# Side-chain swaps in a minibinder against a Chloroflexota methyltransferase

The starting design was a 92-residue minibinder that lay with its fourth strand along a strand of the target, a methyltransferase from Chloroflexota, and its helix across the neighbouring helical surface. All structures and effects on binding described here were computed, and none was measured.

Target sequence: MKDQSSSLVDLDAEFVNELARNFWYSAILRAAIKLDVFSLLEGVSLTSQEVASGIDASPRYTQSFLDCCVVLELLDSDDAKYTNSSLTSRFLVKNKPAYVGDHALHHTNTWASWGRLDEIVREGKTLLPYETGFVDADTYWSDYMIGQHNRATSGQAHYLVESLDLRDKRKLLDLGGGAASYSIALCAGNPQLKAVVADQKEPLAIAKPLVKESNLEDRITLLEGDFFQTDLGSGYDVVLISGVVLIKPEEDSRQLIKLAYDLMEPGGLIVIQDYMRIDHDSQRNRLDTLEDLYVLVAFDPGAGDREGEEVADWLQKEGFQNTELIGLPTQLGVVTGEKPA

Starting design: MEVVYRRIIEYDDPTVSYRLDVELFRDDDGDTYRLLASAQITVNGREYSTALRRFVPRDEVTDELIERHAARALRLIDRYIRYYRRLLARNR

Here is the predicted structure of the unmutated complex.
Amino acid sequence: MKDQSSSLVDLDAEFVNELARNFWYSAILRAAIKLDVFSLLEGVSLTSQEVASGIDASPRYTQSFLDCCVVLELLDSDDAKYTNSSLTSRFLVKNKPAYVGDHALHHTNTWASWGRLDEIVREGKTLLPYETGFVDADTYWSDYMIGQHNRATSGQAHYLVESLDLRDKRKLLDLGGGAASYSIALCAGNPQLKAVVADQKEPLAIAKPLVKESNLEDRITLLEGDFFQTDLGSGYDVVLISGVVLIKPEEDSRQLIKLAYDLMEPGGLIVIQDYMRIDHDSQRNRLDTLEDLYVLVAFDPGAGDREGEEVADWLQKEGFQNTELIGLPTQLGVVTGEKPA
Amino acid sequence: MEVVYRRIIEYDDPTVSYRLDVELFRDDDGDTYRLLASAQITVNGREYSTALRRFVPRDEVTDELIERHAARALRLIDRYIRYYRRLLARNR
């Protein structure tokens, strides 16, 4: 839909045909990531035959595949040779600081479930991607977690940092902080801030090298354990709960909010970041609607979309005041509240 | 719910535009107001949105509160725009 003849209300059958073919684009991207083509091409210019040899693939199919990558602007082509585009060199070459290939891989791991969306809708039941046989459960959740780190480092953490004023805050508790991505960003943006990241063993094993690479080992402590069985310490004037409310039953999320309140200093700030609708009339309604469906496709039964107002209500009922809802320029929302002084 | 205040702030240049709606809604109970600042932002043809919403007791609604809320929304929009402009400059 790139010219004057294409509009959302246009009844041209080609619009329908384009919808039907949209998965071709993500299939090309997924294949390029899985074949690791972009790392092979970084800093060099190769013919299709050289690429085919480097990925141990068919020369005929490789040429056609690379030409599709050029059409999608993932590669450039000159004099029968291929190079990474600026976008690819920045975002799709492994070990680059802004790499997002793991996040893209996570989304495409949900493919077989999307392909059976009619069954999901009819049955009223999630069919998780690893229940389809398309991807195993360990790979699915590992790609998801690493992909969440990609999301944080490629922009989401910047938006969170910019949306908060933590200049008078000193000690953060990051409940279920995963790879510590947001604690790293918050500490980097607030030099006076120290953090404790509480999670299970597996997420914290991922977090540990990331904290080291960020030179934040003296300001970020990793604390393994069950939130309700472990001494989480005290003295927190900020508590972050990010990417947890969506994946937990409401009762568990409300218990976590109560725990945060009890651990928090008077005047402290609770920050909840997740896929939440922040009741506003915006162009984001299209993406919010699609994300609602993605949640039903990608997560365990009991996960659910949240209204930001519902989460604000939970905070208010627990005793937080001055609750605020923040719609970030992404798919994530933020709800904050203050513990009375 | 009833809209009892609305102000629109617009900005437009060759690479960036935005529209910020600042609205005050009175709840059906009459004791609580909702103060919403919502924005549509365009940077180099790509669209984004952001919003700030808070609940305000009736006795705390003032012109000063509304102005502070609007100013906070404008600062947030400016930070997002600066971020995108720096990203574009670094790629050159």

Binder Ala51 and Arg53 formed backbone hydrogen bonds with target Gly327 and Leu325, pairing the strands. Binder Arg34 and Arg53 made salt bridges to target Glu309, while the binder's helix faced target His158, Tyr159, Glu162 and Ser163. Each round applied its swaps to the current lead, the best design up to that point.

## 1. Positions 79 and 83

The first round combined Arg79→Leu and Tyr83→Leu in the binder's helix. The arginine had held target Glu162 through packing, a salt bridge and a backbone hydrogen bond; the tyrosine had rested on target His158 and Tyr159.

Computed binding fell sharply, and no reliable pose emerged. Leucine cannot replace arginine's polar bonds, a plausible cause, although either swap could have contributed.

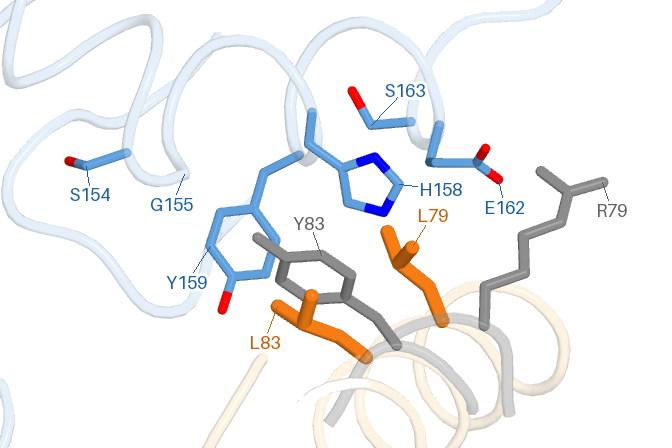
Arg79→Leu and Tyr83→Leu near target His158, Tyr159 and Glu162, with old side chains gray, new ones orange and target residues blue. These views use one predicted model apiece and draw its polar contacts as dashes; some don't hold up in repeat predictions, and the text doesn't count them.

## 2. Positions 36 and 87

Leu36→Pro altered the third strand, which had grazed target Asp279 and His280, and Leu87→Ala shortened a helix residue that just reached target Arg90.

The pair was predicted to be harmful. Pro36 made no lasting contact, and binder Arg53 stopped packing on target Leu325. Proline lacks a backbone amide hydrogen and may have disturbed the sheet.

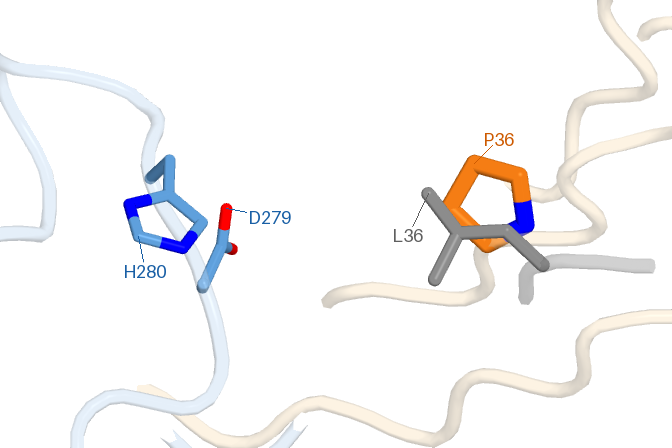
Leu36→Pro beside target Asp279 and His280.

## 3. Positions 80 and 91

Tyr80→Lys replaced a ring that lay on target Tyr159 and Pro329, while Asn91→Ser changed a residue on the fringe of target Arg90.

The variant was a far poorer predicted binder and could not be placed with confidence. A flexible, charged lysine probably suited this largely nonpolar patch badly.

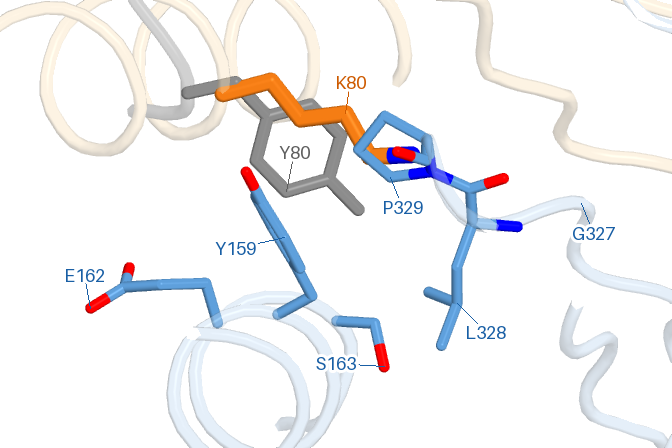
Tyr80→Lys, laid onto the earlier pose, near target Tyr159 and Pro329.

## 4. Positions 49 and 51

Ser49→Arg and Ala51→Ser both fell in the fourth strand. Ser49 had brushed target residues 327–329, and Ala51 had bonded to target Gly327 through its backbone alone.

Computed binding went up, and this design became the current lead. Ser51 kept the strand pairing and added hydrogen bonds to target Asp279 and the Gly327 backbone, whereas Arg49 touched the target only lightly. The new hydroxyl seemed the likelier contributor, but it was not tested alone.

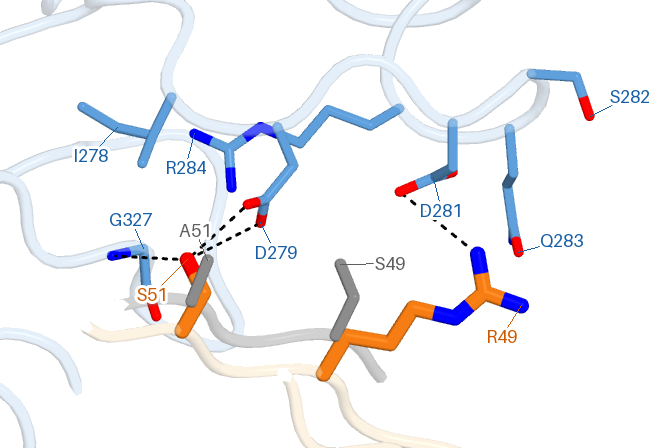
Ala51→Ser and Ser49→Arg near target Asp279, Asp281 and Gly327.

## 5. Positions 51 and 86

Ser51→Thr added a methyl group to the residue bridging target Asp279 and Gly327. It came with Arg86→Leu, at a helix position that had skimmed target His158.

The swaps were predicted to diminish binding. Thr51 retained the Asp279 bond and strand pairing but lost the side-chain bond to Gly327, and Leu86 lost touch with the target. Branching may have turned the hydroxyl unfavourably.

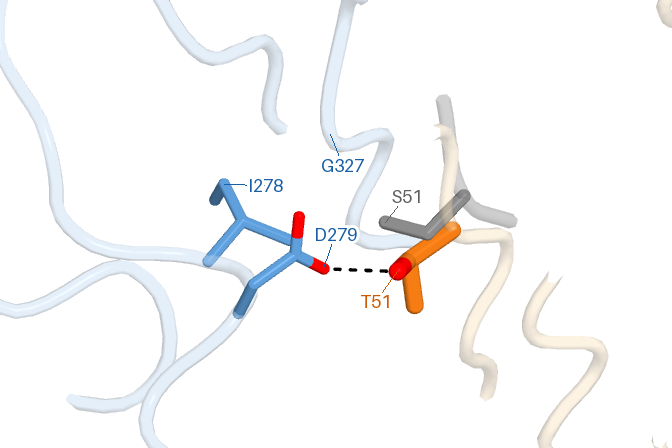
Ser51→Thr beside target Ile278, Asp279 and Gly327.

## 6. Positions 53 and 69

Arg53→Gln changed a strand residue that engaged target Ile278, Glu309 and Leu325. His69→Lys changed a helix residue in faint contact with target Glu324.

Together they were predicted to be neutral, and the current lead stood. Gln53 kept only the Leu325 contacts, while Lys69 formed a salt bridge with Glu324. One ion pair may have compensated for the other.

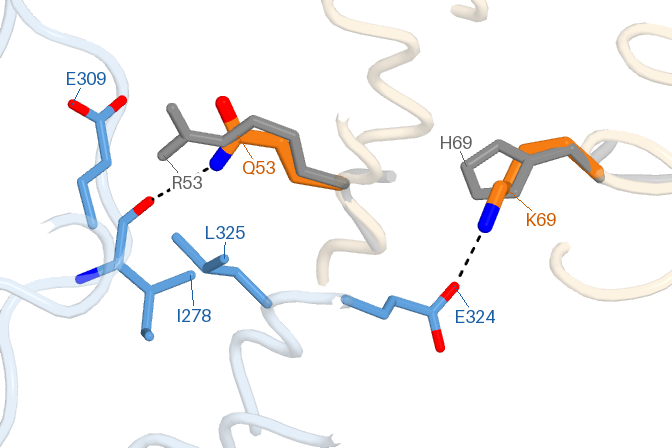
Arg53→Gln and His69→Lys near target Ile278, Glu309, Glu324 and Leu325.

## 7. Positions 49 and 87

This round paired Arg49→Phe with Leu87→Gln. The arginine had lain loosely by target Asp281 and residues 327–329, and the leucine against target Arg90.

Computed binding hardly moved, and neither swap was kept. Phe49 packed on target Asp279 and Gln87 hydrogen-bonded to target Arg90, suggesting that these peripheral sites accepted varied chemistry.

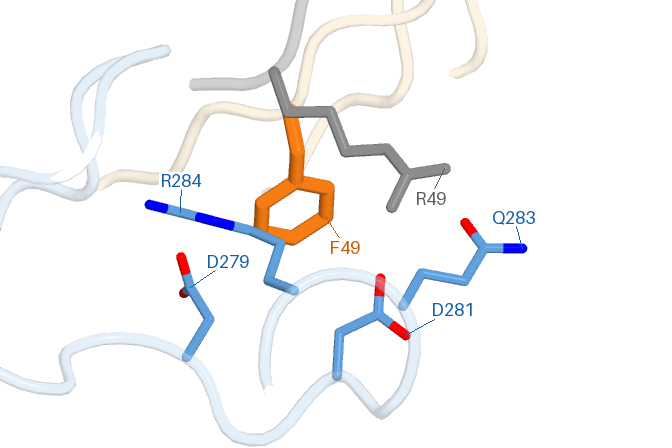
Arg49→Phe near target Asp279, Asp281 and Gln283.

## 8. Positions 50 and 80

Thr50→Met removed a strand hydroxyl that had bonded to the backbone of target Gly327, and Tyr80→Trp enlarged the ring on target Tyr159 and Pro329.

The result was a poorer predicted binder. Trp80 kept both partners, but Met50 only grazed Gly327. The missing hydrogen bond or an awkward fit of the larger ring could have been responsible.

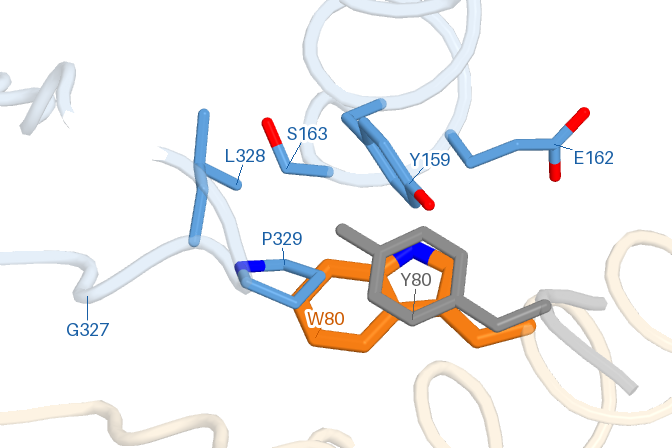
Tyr80→Trp against target Tyr159 and Pro329.

## 9. Positions 83 and 91

Tyr83→Val and Asn91→Ala made two helix side chains smaller. The tyrosine had covered target His158 and Tyr159; the asparagine had scarcely reached target Ser86 and Arg90.

The pair was predicted to boost binding and was carried forward in a new current lead. Val83 packed on target His158, Tyr159 and Glu162, and Ala91 on target Arg90. Binder Leu76 and Tyr80 gained packing on target Ser163, while binder Thr50 traded its Gly327 bond for packing on target Pro329. Reduced bulk may have let the helix settle more snugly.

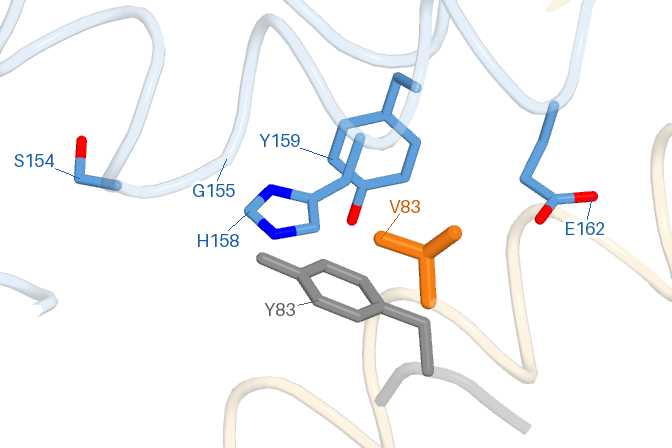
Tyr83→Val near target His158, Tyr159 and Glu162.

## 10. Positions 79 and 88

Arg79→Pro replaced the helix's salt-bridge partner for target Glu162, and Leu88→Met altered a marginal contact with target Arg90.

This combination was predicted to be strongly deleterious. The pose shifted, leaving Pro79 only grazing target His158 and Met88 without a stable partner. Besides forfeiting the salt bridge, proline probably distorted the helix.

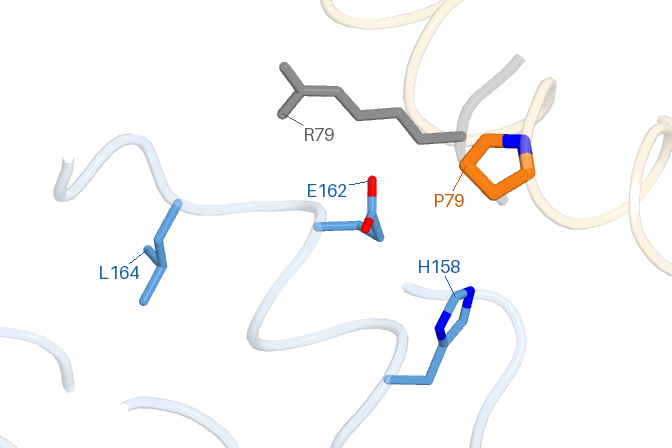
Arg79→Pro near target His158, Glu162 and Leu164.

## 11. Positions 49 and 80

Arg49→Tyr was combined with Tyr80→Val. Arg49 had been a light contact, whereas Tyr80 had spanned target Tyr159, Ser163, Leu328 and Pro329.

Computed binding went down. In a shifted pose, Tyr49 remained peripheral and Val80 retained only Tyr159. Valine was presumably too short to span the patch.

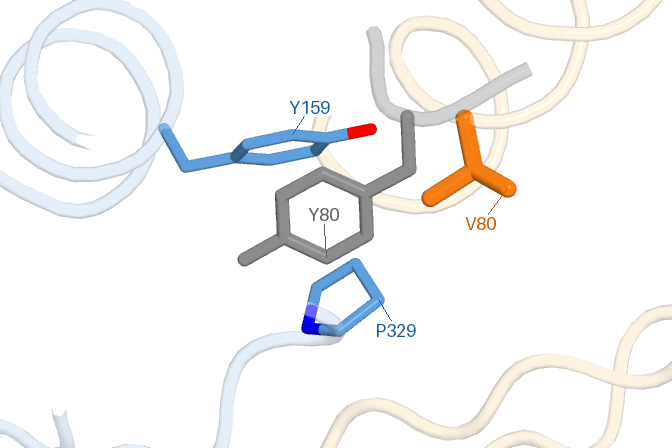
Tyr80→Val near target Tyr159 and Pro329, with the old binder laid onto the new pose.

## 12. Positions 72 and 83

In the helix, Arg72→Lys exchanged the cation paired with target Glu324, and Val83→Gly removed the side chain resting on target His158, Tyr159 and Glu162.

The variant was a poorer predicted binder. Lys72 preserved the salt bridge, but Gly83 merely brushed His158. Lost packing and glycine's low helix propensity offered the likelier explanation.

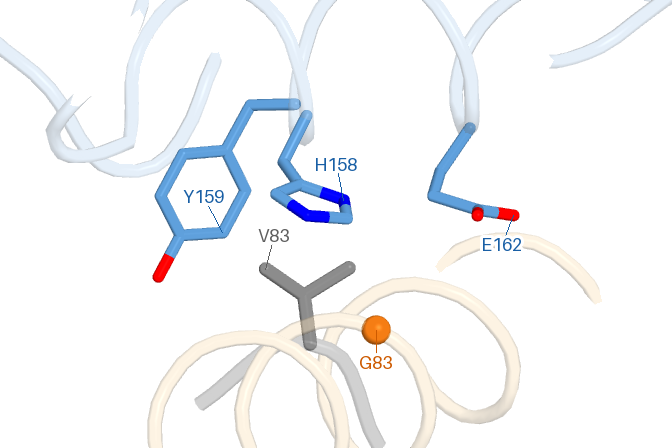
Val83→Gly beside target His158, Tyr159 and Glu162.

## 13. Positions 79 and 84

Arg79→Leu returned, now with Tyr84→Gly. The arginine had been bonded to target Glu162, while the tyrosine only skirted target Tyr159.

Computed binding dropped steeply. The binder moved, Leu79 settled on target Tyr159 and Pro329, and Gly84 made no persistent contact. As with the other replacements at 79, losing the hold on Glu162 was a likely cause, perhaps compounded by glycine loosening the helix.

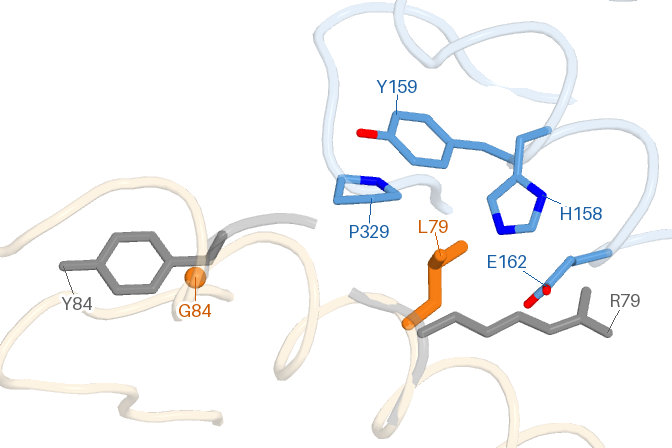
Arg79→Leu and Tyr84→Gly near target Tyr159, Glu162 and Pro329, with the old binder laid onto the new pose.

## 14. Positions 84 and 91

Tyr84→Phe removed a hydroxyl near target Tyr159, and Ala91→Asp put a negative charge where alanine had packed on target Arg90.

The swaps were predicted to be harmless but no help, so the current lead remained. Phe84 packed on target Tyr159 and Pro329, and Asp91 formed a salt bridge with target Arg90. The contacts did not explain the absence of a gain.

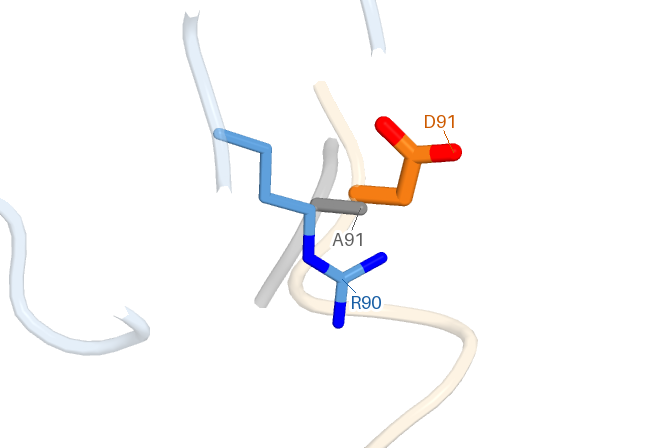
Ala91→Asp beside target Arg90.

## 15. Positions 50 and 80

Thr50→Leu and Tyr80→Gln changed a strand residue and a helix residue that both lay on target Pro329, the tyrosine also covering target Tyr159, Ser163 and Leu328.

They were predicted to be very harmful. Leu50 packed on Leu328 instead, and Gln80 engaged only Tyr159, through packing and a hydrogen bond to its backbone. A polar bond apparently could not replace the broad packing around Pro329.

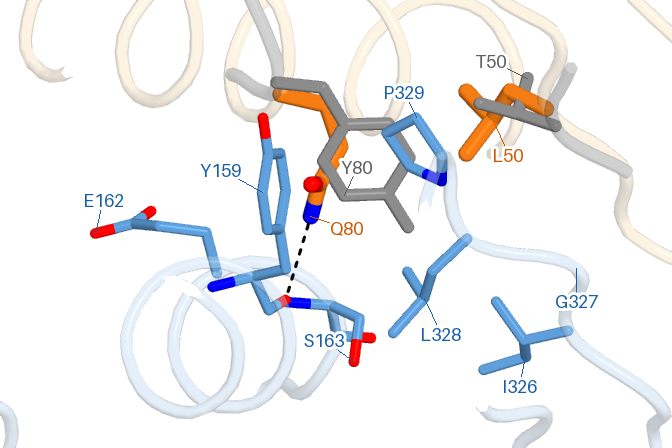
Tyr80→Gln and Thr50→Leu near target Tyr159, Leu328 and Pro329.

## 16. Positions 49 and 76

Arg49→Gln changed the strand residue grazing target Gln283 and residues 327–329, while Leu76→Pro replaced a helix residue packed on target Ser163.

The variant was a much poorer predicted binder. Gln49 stayed marginal, Pro76 lost Ser163, and in the altered pose binder Arg79 no longer bonded to the target Glu162 backbone. Helix disruption by proline was the probable cause.

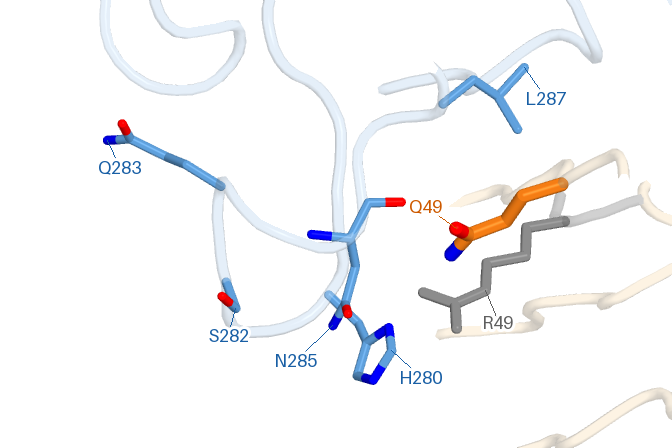
Arg49→Gln near target His280, Ser282 and Gln283.

## The best design and what the target favors

The best design came from round 9 and carried Ser49→Arg, Ala51→Ser, Tyr83→Val and Asn91→Ala. It was a far better predicted binder than the start, with a confidently modelled interface.

Final sequence: MEVVYRRIIEYDDPTVSYRLDVELFRDDDGDTYRLLASAQITVNGREYRTSLRRFVPRDEVTDELIERHAARALRLIDRYIRVYRRLLARAR

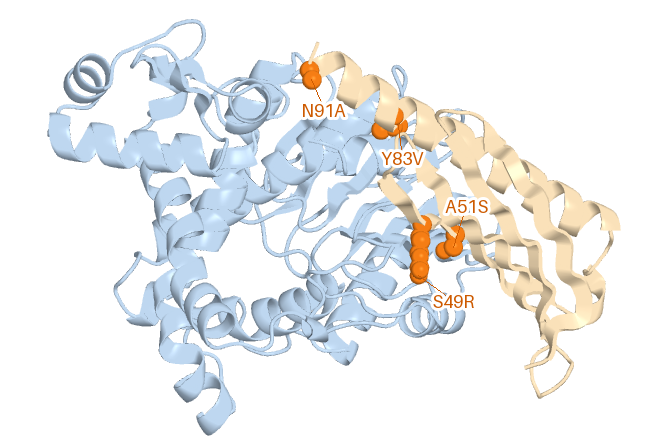
The whole final complex, with the target pale blue, the binder pale orange and side chains differing from the start as orange spheres.

The predictions favored a binder strand paired with target Leu325 and Gly327, with serine at 51 to reach target Asp279 and threonine retained at 50. On the helix they favored arginine at 79 for target Glu162, tyrosine at 80 across target Tyr159 and Pro329, leucine at 76 against target Ser163, and compact valine at 83 against target His158 and Tyr159. Positive side chains at binder 34, 53 and 72 complemented target Glu309 and Glu324, although the charge at 53 could be lost when lysine was added at 69. Binder positions 49, 87 and 91 appeared more permissive.

Because swaps came in pairs, these individual preferences remain inferences. The predictions argued against proline in the binder's sheet or helix, glycine on the helix's contact face, larger side chains at 50 and 51, and giving up Arg79 or Tyr80.